The target was a site-specific integrase from Hyphomicrobiales: MAPERFIIAVPSEEDDPDAPLLASFSDYLHRVRGLEPNTREGVLLGGRRFLDWFRHDHPDQDLEALTAEQVLAAVEHRLSLSATSGSRTAATSHIRTFLRFLYWAGRHHQDLARIVPRTP

The starting binder was this nanobody, numbered sequentially along its chain: QVQLQESGGGLVQAGGSLRLSCAASGIFFSDVMVAWYRQTPGKQRERIAIIGINGTYEYVDSVKGRFTISRDDAKNTMYLQMNSLIPEDTAVYYCNLRKLDEDVVLIFWGRGTQVTVSS

Folding the sequences together gives this model.
């Protein structure tokens, strides 16, 4: 029986204002980072989860205004949901990768990836 | 060494047009993000237009419909077409490139070109 990985489909840009950003992130993972398809899928989902958290907690805030404190809160939140050391490492790696993309893409003025813990 | 050279600035009457160019050397455009910024005296540098490797683009509201960013990767050059200029567009315009090198984002700035819009 196939897993339900395709359930989170975004209908249009008008219904999901983050769809163009995530399309750009997917291109970045493929063409700039050169990541393999299965790895890209996981990293892209990690970026989606970060955005969903951010939009939920700060619905009127622009991503360019994202603060270091908010990033650390997102990391703590994601780690609280991660049961294994492997899933915690993946979660922080995915957040770092997305934040570096925002800086590379000019969507944030600081490389906030630098503040995300790498290993305990 | 990476070098960026802007050109096409100058003095223009309100309602007029200018085309800025930014030529890059020492770098290939195929995997870089490119943008135009501007700065007026006493203010922070503002990103006004950005174009990605897949051709997606964004503009700040104050220039939408008047400015068009484009890139020619074969020539390592990007452009900013500025139409319907107003005095509030007076600023130094900078081209900006961002390249990922391993885990570090390298940022390159041009020297800037002055645009002055007279009323």
């Amino acid at each position: 029986m196939a897993p339900e990985r395709f359930i989170i489909a975004v209908p249009s840009e008008e219904d999901d204002p983050d769809a163009p950003l995530l399309a750009s992130f997917s291109d970045y993972l493929h063409r700039v980072r050169g990541l393999e398809p299965n790895t890209r899928e996981g990293v892209l989902l990690g970026g989606r989860r970060f955005l969903d958290w951010f939009r939920h907690d700060h619905p009127d805030q622009d991503l360019e205004a994202l603060t270091a404190e908010q990033v650390l809160a997102a990391v703590e939140h994601r780690l609280s949901l991660s049961a294994t050391s492997g899933s915690r490492t993946a979660a922080t790696s995915h957040i770092r990768t997305f934040l570096r993309f925002l800086y590379w893409a000019g969507r944030h003025h600081q490389d906030l990836a630098r503040i995300v813990p790498r290993t305990p | 060494q990476v070098q960026l050279q802007e050109s096409g600035g100058g003095l223009v009457q309100a309602g007029g047009s200018l085309r800025l160019s930014c030529a890059a050397s020492g770098i290939f455009f195929s995997d870089v993000m490119v943008a135009w910024y501007r700065q007026t005296p006493g203010k922070q540098r503002e990103r006004i237009a950005i174009i990605g490797i897949n051709g997606t683009y964004e503009y700040v509201d104050s220039v939408k419909g008047r400015f068009t960013i484009s890139r020619d990767d074969a020539k390592n050059t990007m452009y900013l077409q500025m139409n319907s200029l107003i005095p509030e567009d007076t600023a130094v315009y900078y081209c900006n490139l961002r390249k990922l090198d391993e885990d570090v984002v390298l940022i390159f700035w041009g020297r800037g070109t002055q645009v002055t819009v007279s009323s």

All the structures and effects described here came from computation, not from experiment.

We began with I53T in CDR2, where the binder's Ile53 rested against the target's Arg31 and Trp104. With this swap, the predicted affinity stayed about where it was. Threonine only grazed the target's Arg31 and Val32, so isoleucine's closer contact had apparently been worth little.

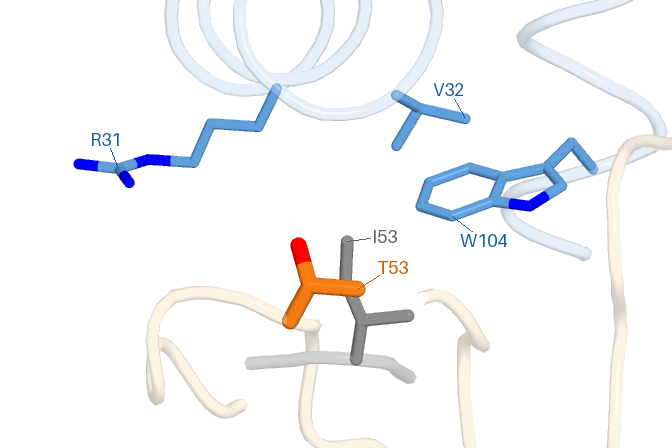
I53T near target Arg31, Val32 and Trp104, with the old side chain gray, the new one orange and target residues blue. Here and below, any dashes link polar atoms that lie close in one sampled model; the text goes by what most predictions agree on, which may be fewer bonds.

The second round was D103F/I107T in CDR3. The binder's Asp103 hydrogen-bonded through its backbone to target Arg100, and its Ile107 lay against target Tyr103. With these swaps, the binder was expected to bind far less avidly. No reliable binding arrangement emerged. Losing a negative charge beside arginine or hydrophobic cover on tyrosine could each have been responsible.

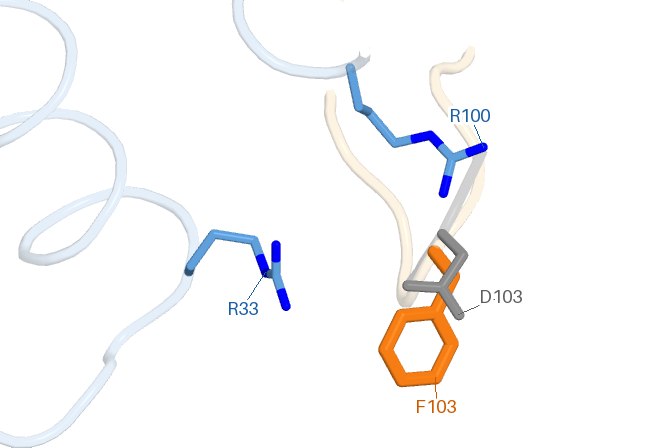
D103F with target Arg33 and Arg100.

Next came I53L, again replacing the isoleucine beside target Arg31 and Trp104. The binder ended up stronger in the prediction, and this design became the parent. Leucine kept both contacts and added a backbone hydrogen bond to Arg31, while the binder's Asp103 gained a salt bridge to target Arg100. Branching farther from the backbone may have let the loop settle more snugly.

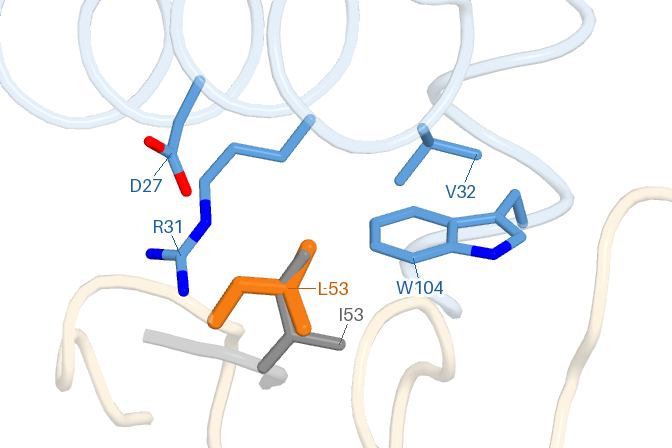
I53L with target Asp27, Arg31, Val32 and Trp104.

M33A replaced a CDR1 methionine that leaned on the target's Trp104 and Ala105. It was predicted to benefit binding and was carried forward. Alanine touched only Trp104, but the binder's Arg47 now nestled against target Gly106, and its Asp103 paired with target Arg118. A smaller side chain probably allowed a closer approach.

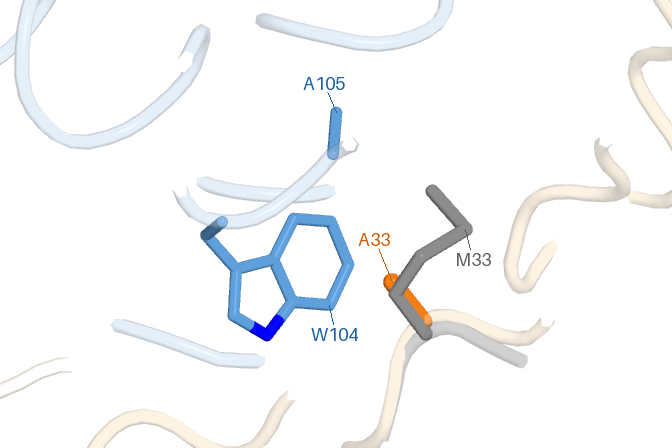
M33A with target Trp104 and Ala105.

Then came G52D/T56G in CDR2, where Gly52 had no lasting contact and Thr56 brushed target Ser24. The pair produced a computed gain in binding and joined the parent. The binder shifted on the target: Asp52 hydrogen-bonded to Ser24, and Gly56 skimmed Ser24 and Arg107. Ala33 reached target Ala105, while the salt bridge to Arg118 disappeared. The new hydrogen bond and a more flexible loop may both have helped, but neither swap was tested alone.

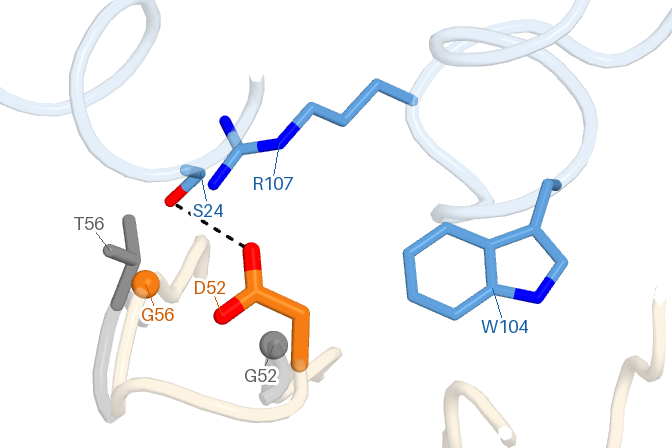
G52D/T56G with target Ser24, Trp104 and Arg107, the old binder laid onto the new pose.

G56E changed that new glycine, just within reach of target Ser24 and Arg107. It shifted predicted binding very unfavorably, leaving no dependable model of the complex. Despite the nearby positive charge, glutamate may have been too long, or the loop may have needed glycine's flexibility.

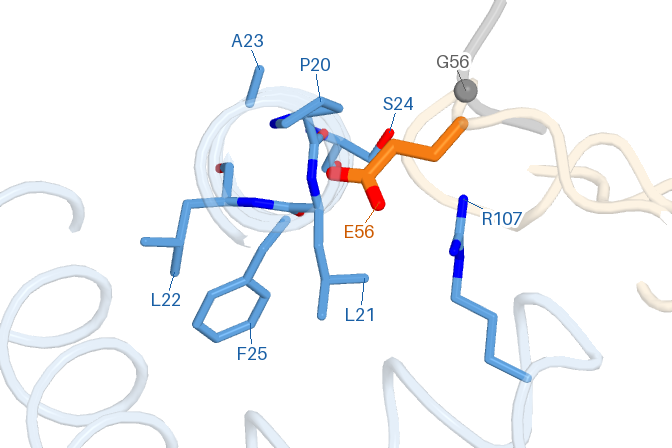
G56E near target Ser24 and Arg107, laid onto the parent's pose.

In round seven, I50Q replaced the CDR2 isoleucine lying against target Arg107. The predicted affinity fell steeply, and the binder's placement became uncertain. Arginine has a hydrocarbon stem as well as a charged tip, and that stem plausibly preferred a nonpolar neighbor.

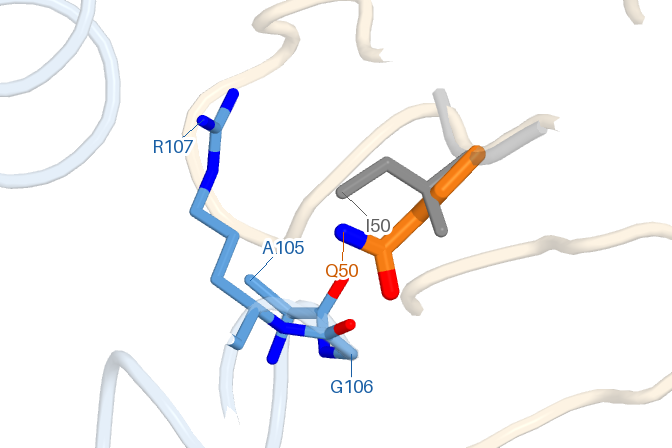
I50Q with target Ala105, Gly106 and Arg107, laid onto the parent's pose.

S30W altered a CDR1 serine that lightly touched target Ala2 and Arg31. With it, the binder was expected to hold the target much less avidly. There was no trustworthy complex to inspect, though a lightly touching serine need not have had room around it for tryptophan.

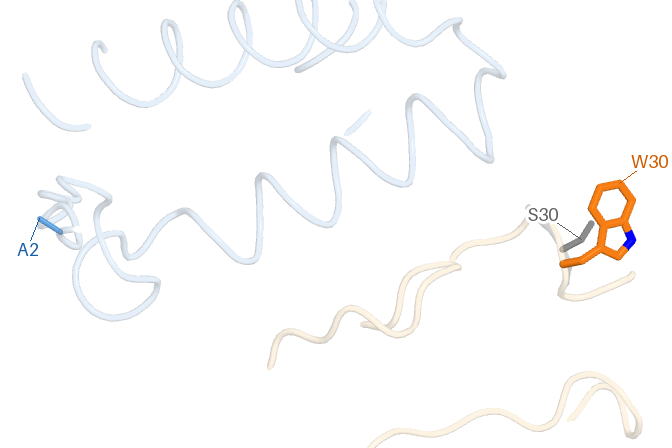
S30W with target Ala2.

V32L/K99T combined swaps in CDR1 and CDR3, at two residues on the fringe of target Trp104. The binder ended up far weaker by prediction, with no settled position on the target. Such faint contacts did not explain the loss. Either residue might have been supporting the binder's loops.

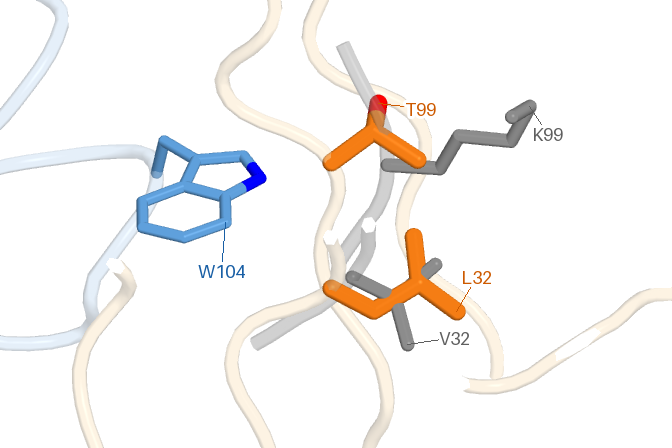
V32L/K99T with target Trp104, laid onto the parent's pose.

N54K changed the CDR2 asparagine resting on target Asp27. It was predicted to be roughly neutral, so the parent stayed. Lysine touched Asp27 without forming a salt bridge. Elsewhere, the binder's Asp103 regained target Arg118 and its Leu100 lost target Tyr28, changes that may have offset each other.

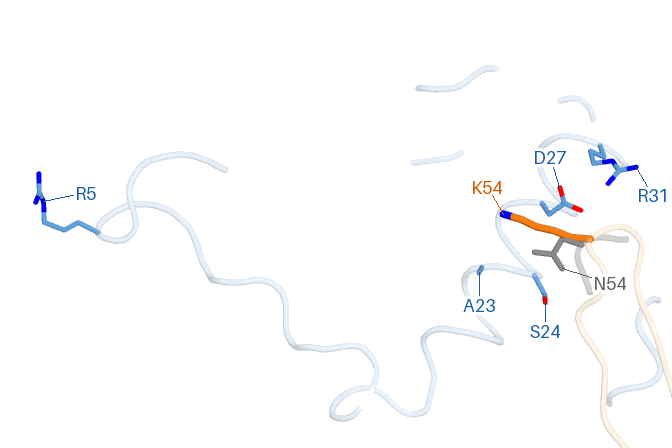
N54K with target Ala23, Ser24, Asp27 and Arg31.

I50S returned to the isoleucine against target Arg107. Introduced into the parent, it produced a large computed loss, and no credible complex was found. Polar side chains both short and long had now fared badly here, suggesting that isoleucine's hydrophobic bulk mattered.

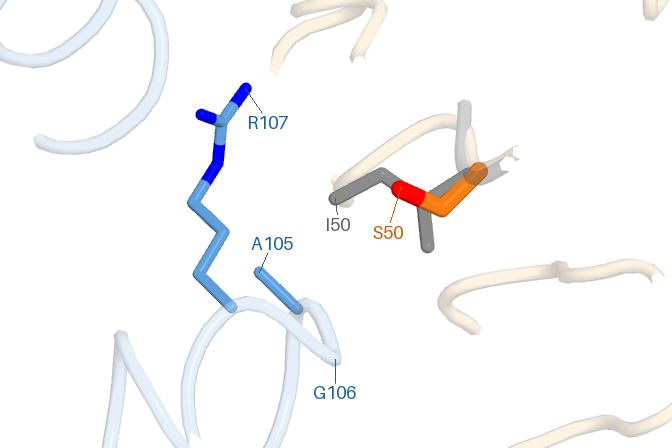
I50S with target Ala105, Gly106 and Arg107, laid onto the parent's pose.

L53V exchanged the leucine in contact with target Arg31 and Trp104. Predicted binding shifted sharply for the worse, and the docking became unreliable. Valine, like isoleucine and threonine, branches next to the backbone and may have lacked leucine's fit. Since threonine had matched isoleucine in the starting design, the severity may also have depended on the intervening swaps.

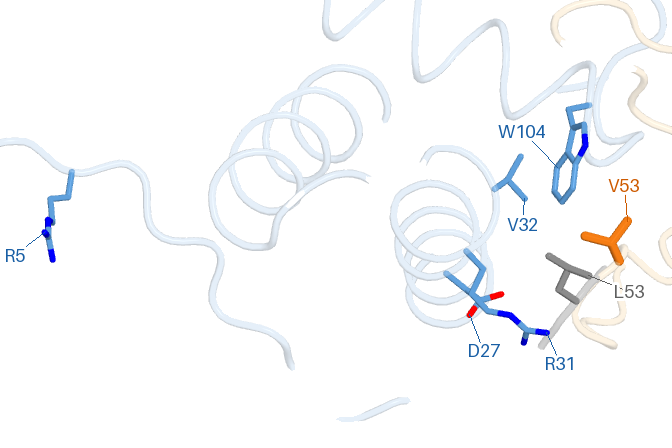
L53V with target Asp27, Arg31, Val32 and Trp104.

I51S replaced a CDR2 isoleucine that sat against the target's strand at Ile7, Ile8 and Ala9. The predicted affinity stayed about level, and the parent was retained. Serine made no persistent contact, while the binder's Asn54 gained a hydrogen bond to target Asp27. Either that bond compensated, or the isoleucine had contributed little.

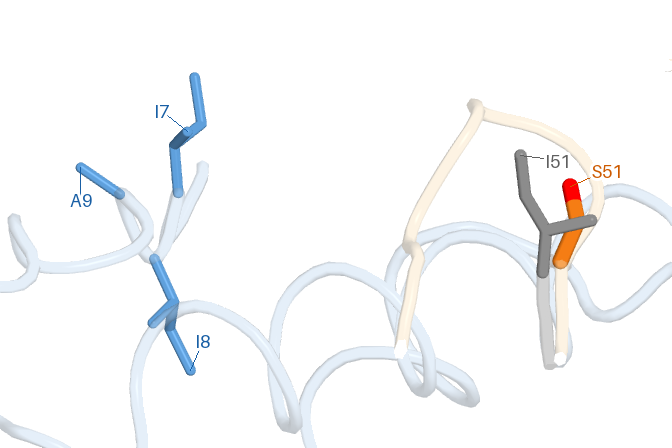
I51S with target Ile7, Ile8 and Ala9.

Round fourteen was L53Y/L100M. The binder's Leu53 met target Arg31 and Trp104, and its Leu100, in CDR3, sat among target Tyr28, Val32, Arg33 and Arg100. With both changed, the binder was expected to bind far less avidly, and it could not be placed with any assurance. Tyrosine may have been too bulky, or flexible methionine a poorer fit.

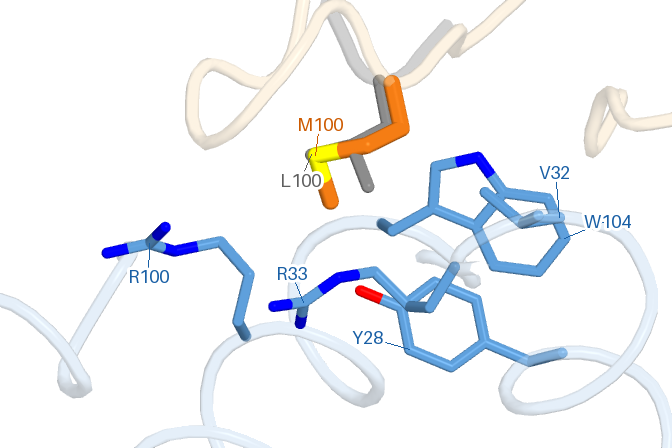
L100M with target Tyr28, Val32, Arg33, Arg100 and Trp104.

V105Y changed the CDR3 valine tucked against target Arg100, Tyr103 and Trp104. The modelled binder ended up much weaker, without a convincing bound arrangement. A space bordered by three large side chains probably could not take another ring.

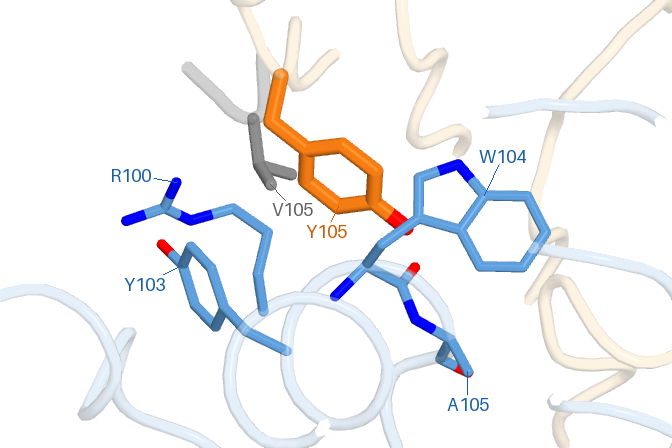
V105Y with target Arg100, Tyr103, Trp104 and Ala105, laid onto the parent's pose.

I51F/I107W replaced the binder's isoleucines against the target's Ile7 to Ala9 strand and its Tyr103, respectively. The pair was predicted to be highly detrimental. Trp107 touched and hydrogen-bonded to Tyr103, but Phe51 lost the strand, and the binder moved. Its Asp52 gained a salt bridge to target Arg107, and its Ser30 a backbone hydrogen bond to target Arg31.

Against that, the binder's Arg98 lost its hydrogen bond to the Tyr103 backbone and its contact with Gly106, Ala33 left Ala105, and Arg71 came near the like-charged target Arg31. The disruption seemingly outweighed the new bonds.

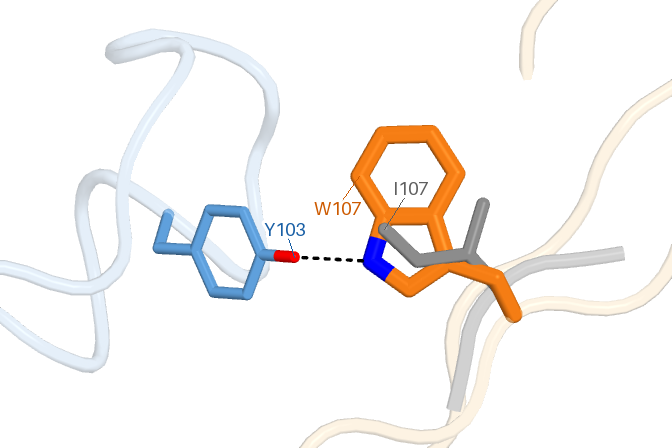
I107W with target Tyr103.

I51W changed only the isoleucine on target Ile7, Ile8 and Ala9. It produced a large loss in predicted binding and left the complex poorly defined. With serine tolerated and both aromatic variants faring badly, this position appeared to have a size limit.

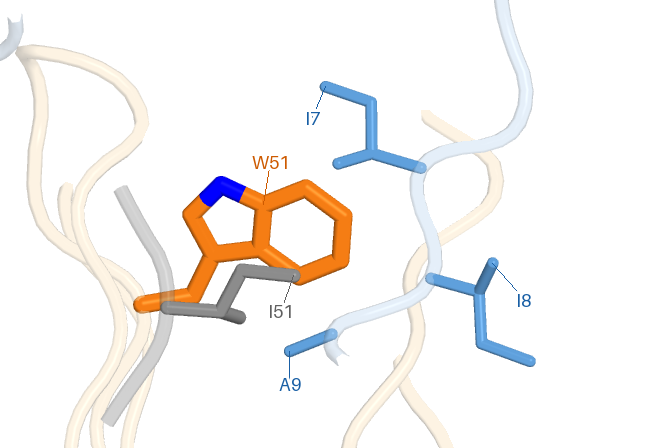
I51W with target Ile7, Ile8 and Ala9, laid onto the parent's pose.

D52Q replaced the CDR2 aspartate that hydrogen-bonded to target Ser24. Computed binding shifted strongly downward, and no firm placement emerged. Glutamine can also hydrogen-bond, so aspartate's shorter reach or its negative charge probably mattered.

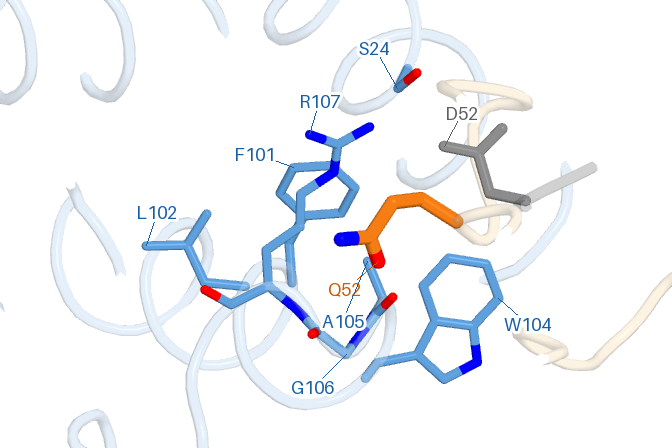
D52Q with target Ser24, Trp104 and Arg107, laid onto the parent's pose.

The best design overall therefore carried M33A/G52D/I53L/T56G. It was predicted to bind far better than the start, with moderate confidence in the modelled interface.

Its sequence was: QVQLQESGGGLVQAGGSLRLSCAASGIFFSDVAVAWYRQTPGKQRERIAIIDLNGGYEYVDSVKGRFTISRDDAKNTMYLQMNSLIPEDTAVYYCNLRKLDEDVVLIFWGRGTQVTVSS

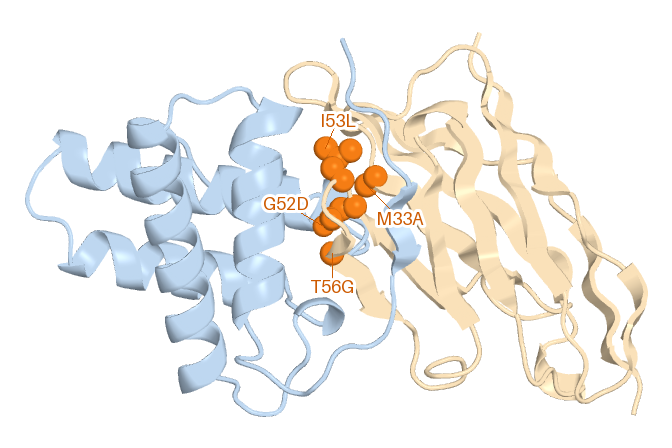
The final complex, with the target pale blue, the binder pale orange and the changed side chains as orange spheres.

So what did this target want? The predictions favored compact nonpolar side chains around its Trp104: alanine at binder position 33, leucine at 53 and valine at 105. They also favored isoleucine at 50 against target Arg107, and aspartate at 52 reaching target Ser24, together with glycine at 56. The binder's Leu100 and Ile107 added hydrophobic contacts, though neither was changed alone.

Around these, the model paired the binder's Arg47, Glu58 and Asp103 with target Glu64, Arg107 and Arg100, respectively, while the binder's Arg98 hydrogen-bonded to target Tyr103 and Trp104. The target's stretch from Phe6 to Ser12 was held by the binder's Tyr57, Tyr59 and framework, including backbone-to-backbone hydrogen bonds from Ile69 and Arg71. Of the binder residues in this paragraph, only Asp103 was changed, and never alone.

The predictions allowed serine at binder position 51 and lysine at 54. They disfavored polar residues at 50, glutamine at 52, valine at 53, glutamate at 56 and large aromatic rings at 30, 51 and 105. On the whole, they favored close fit over added bulk.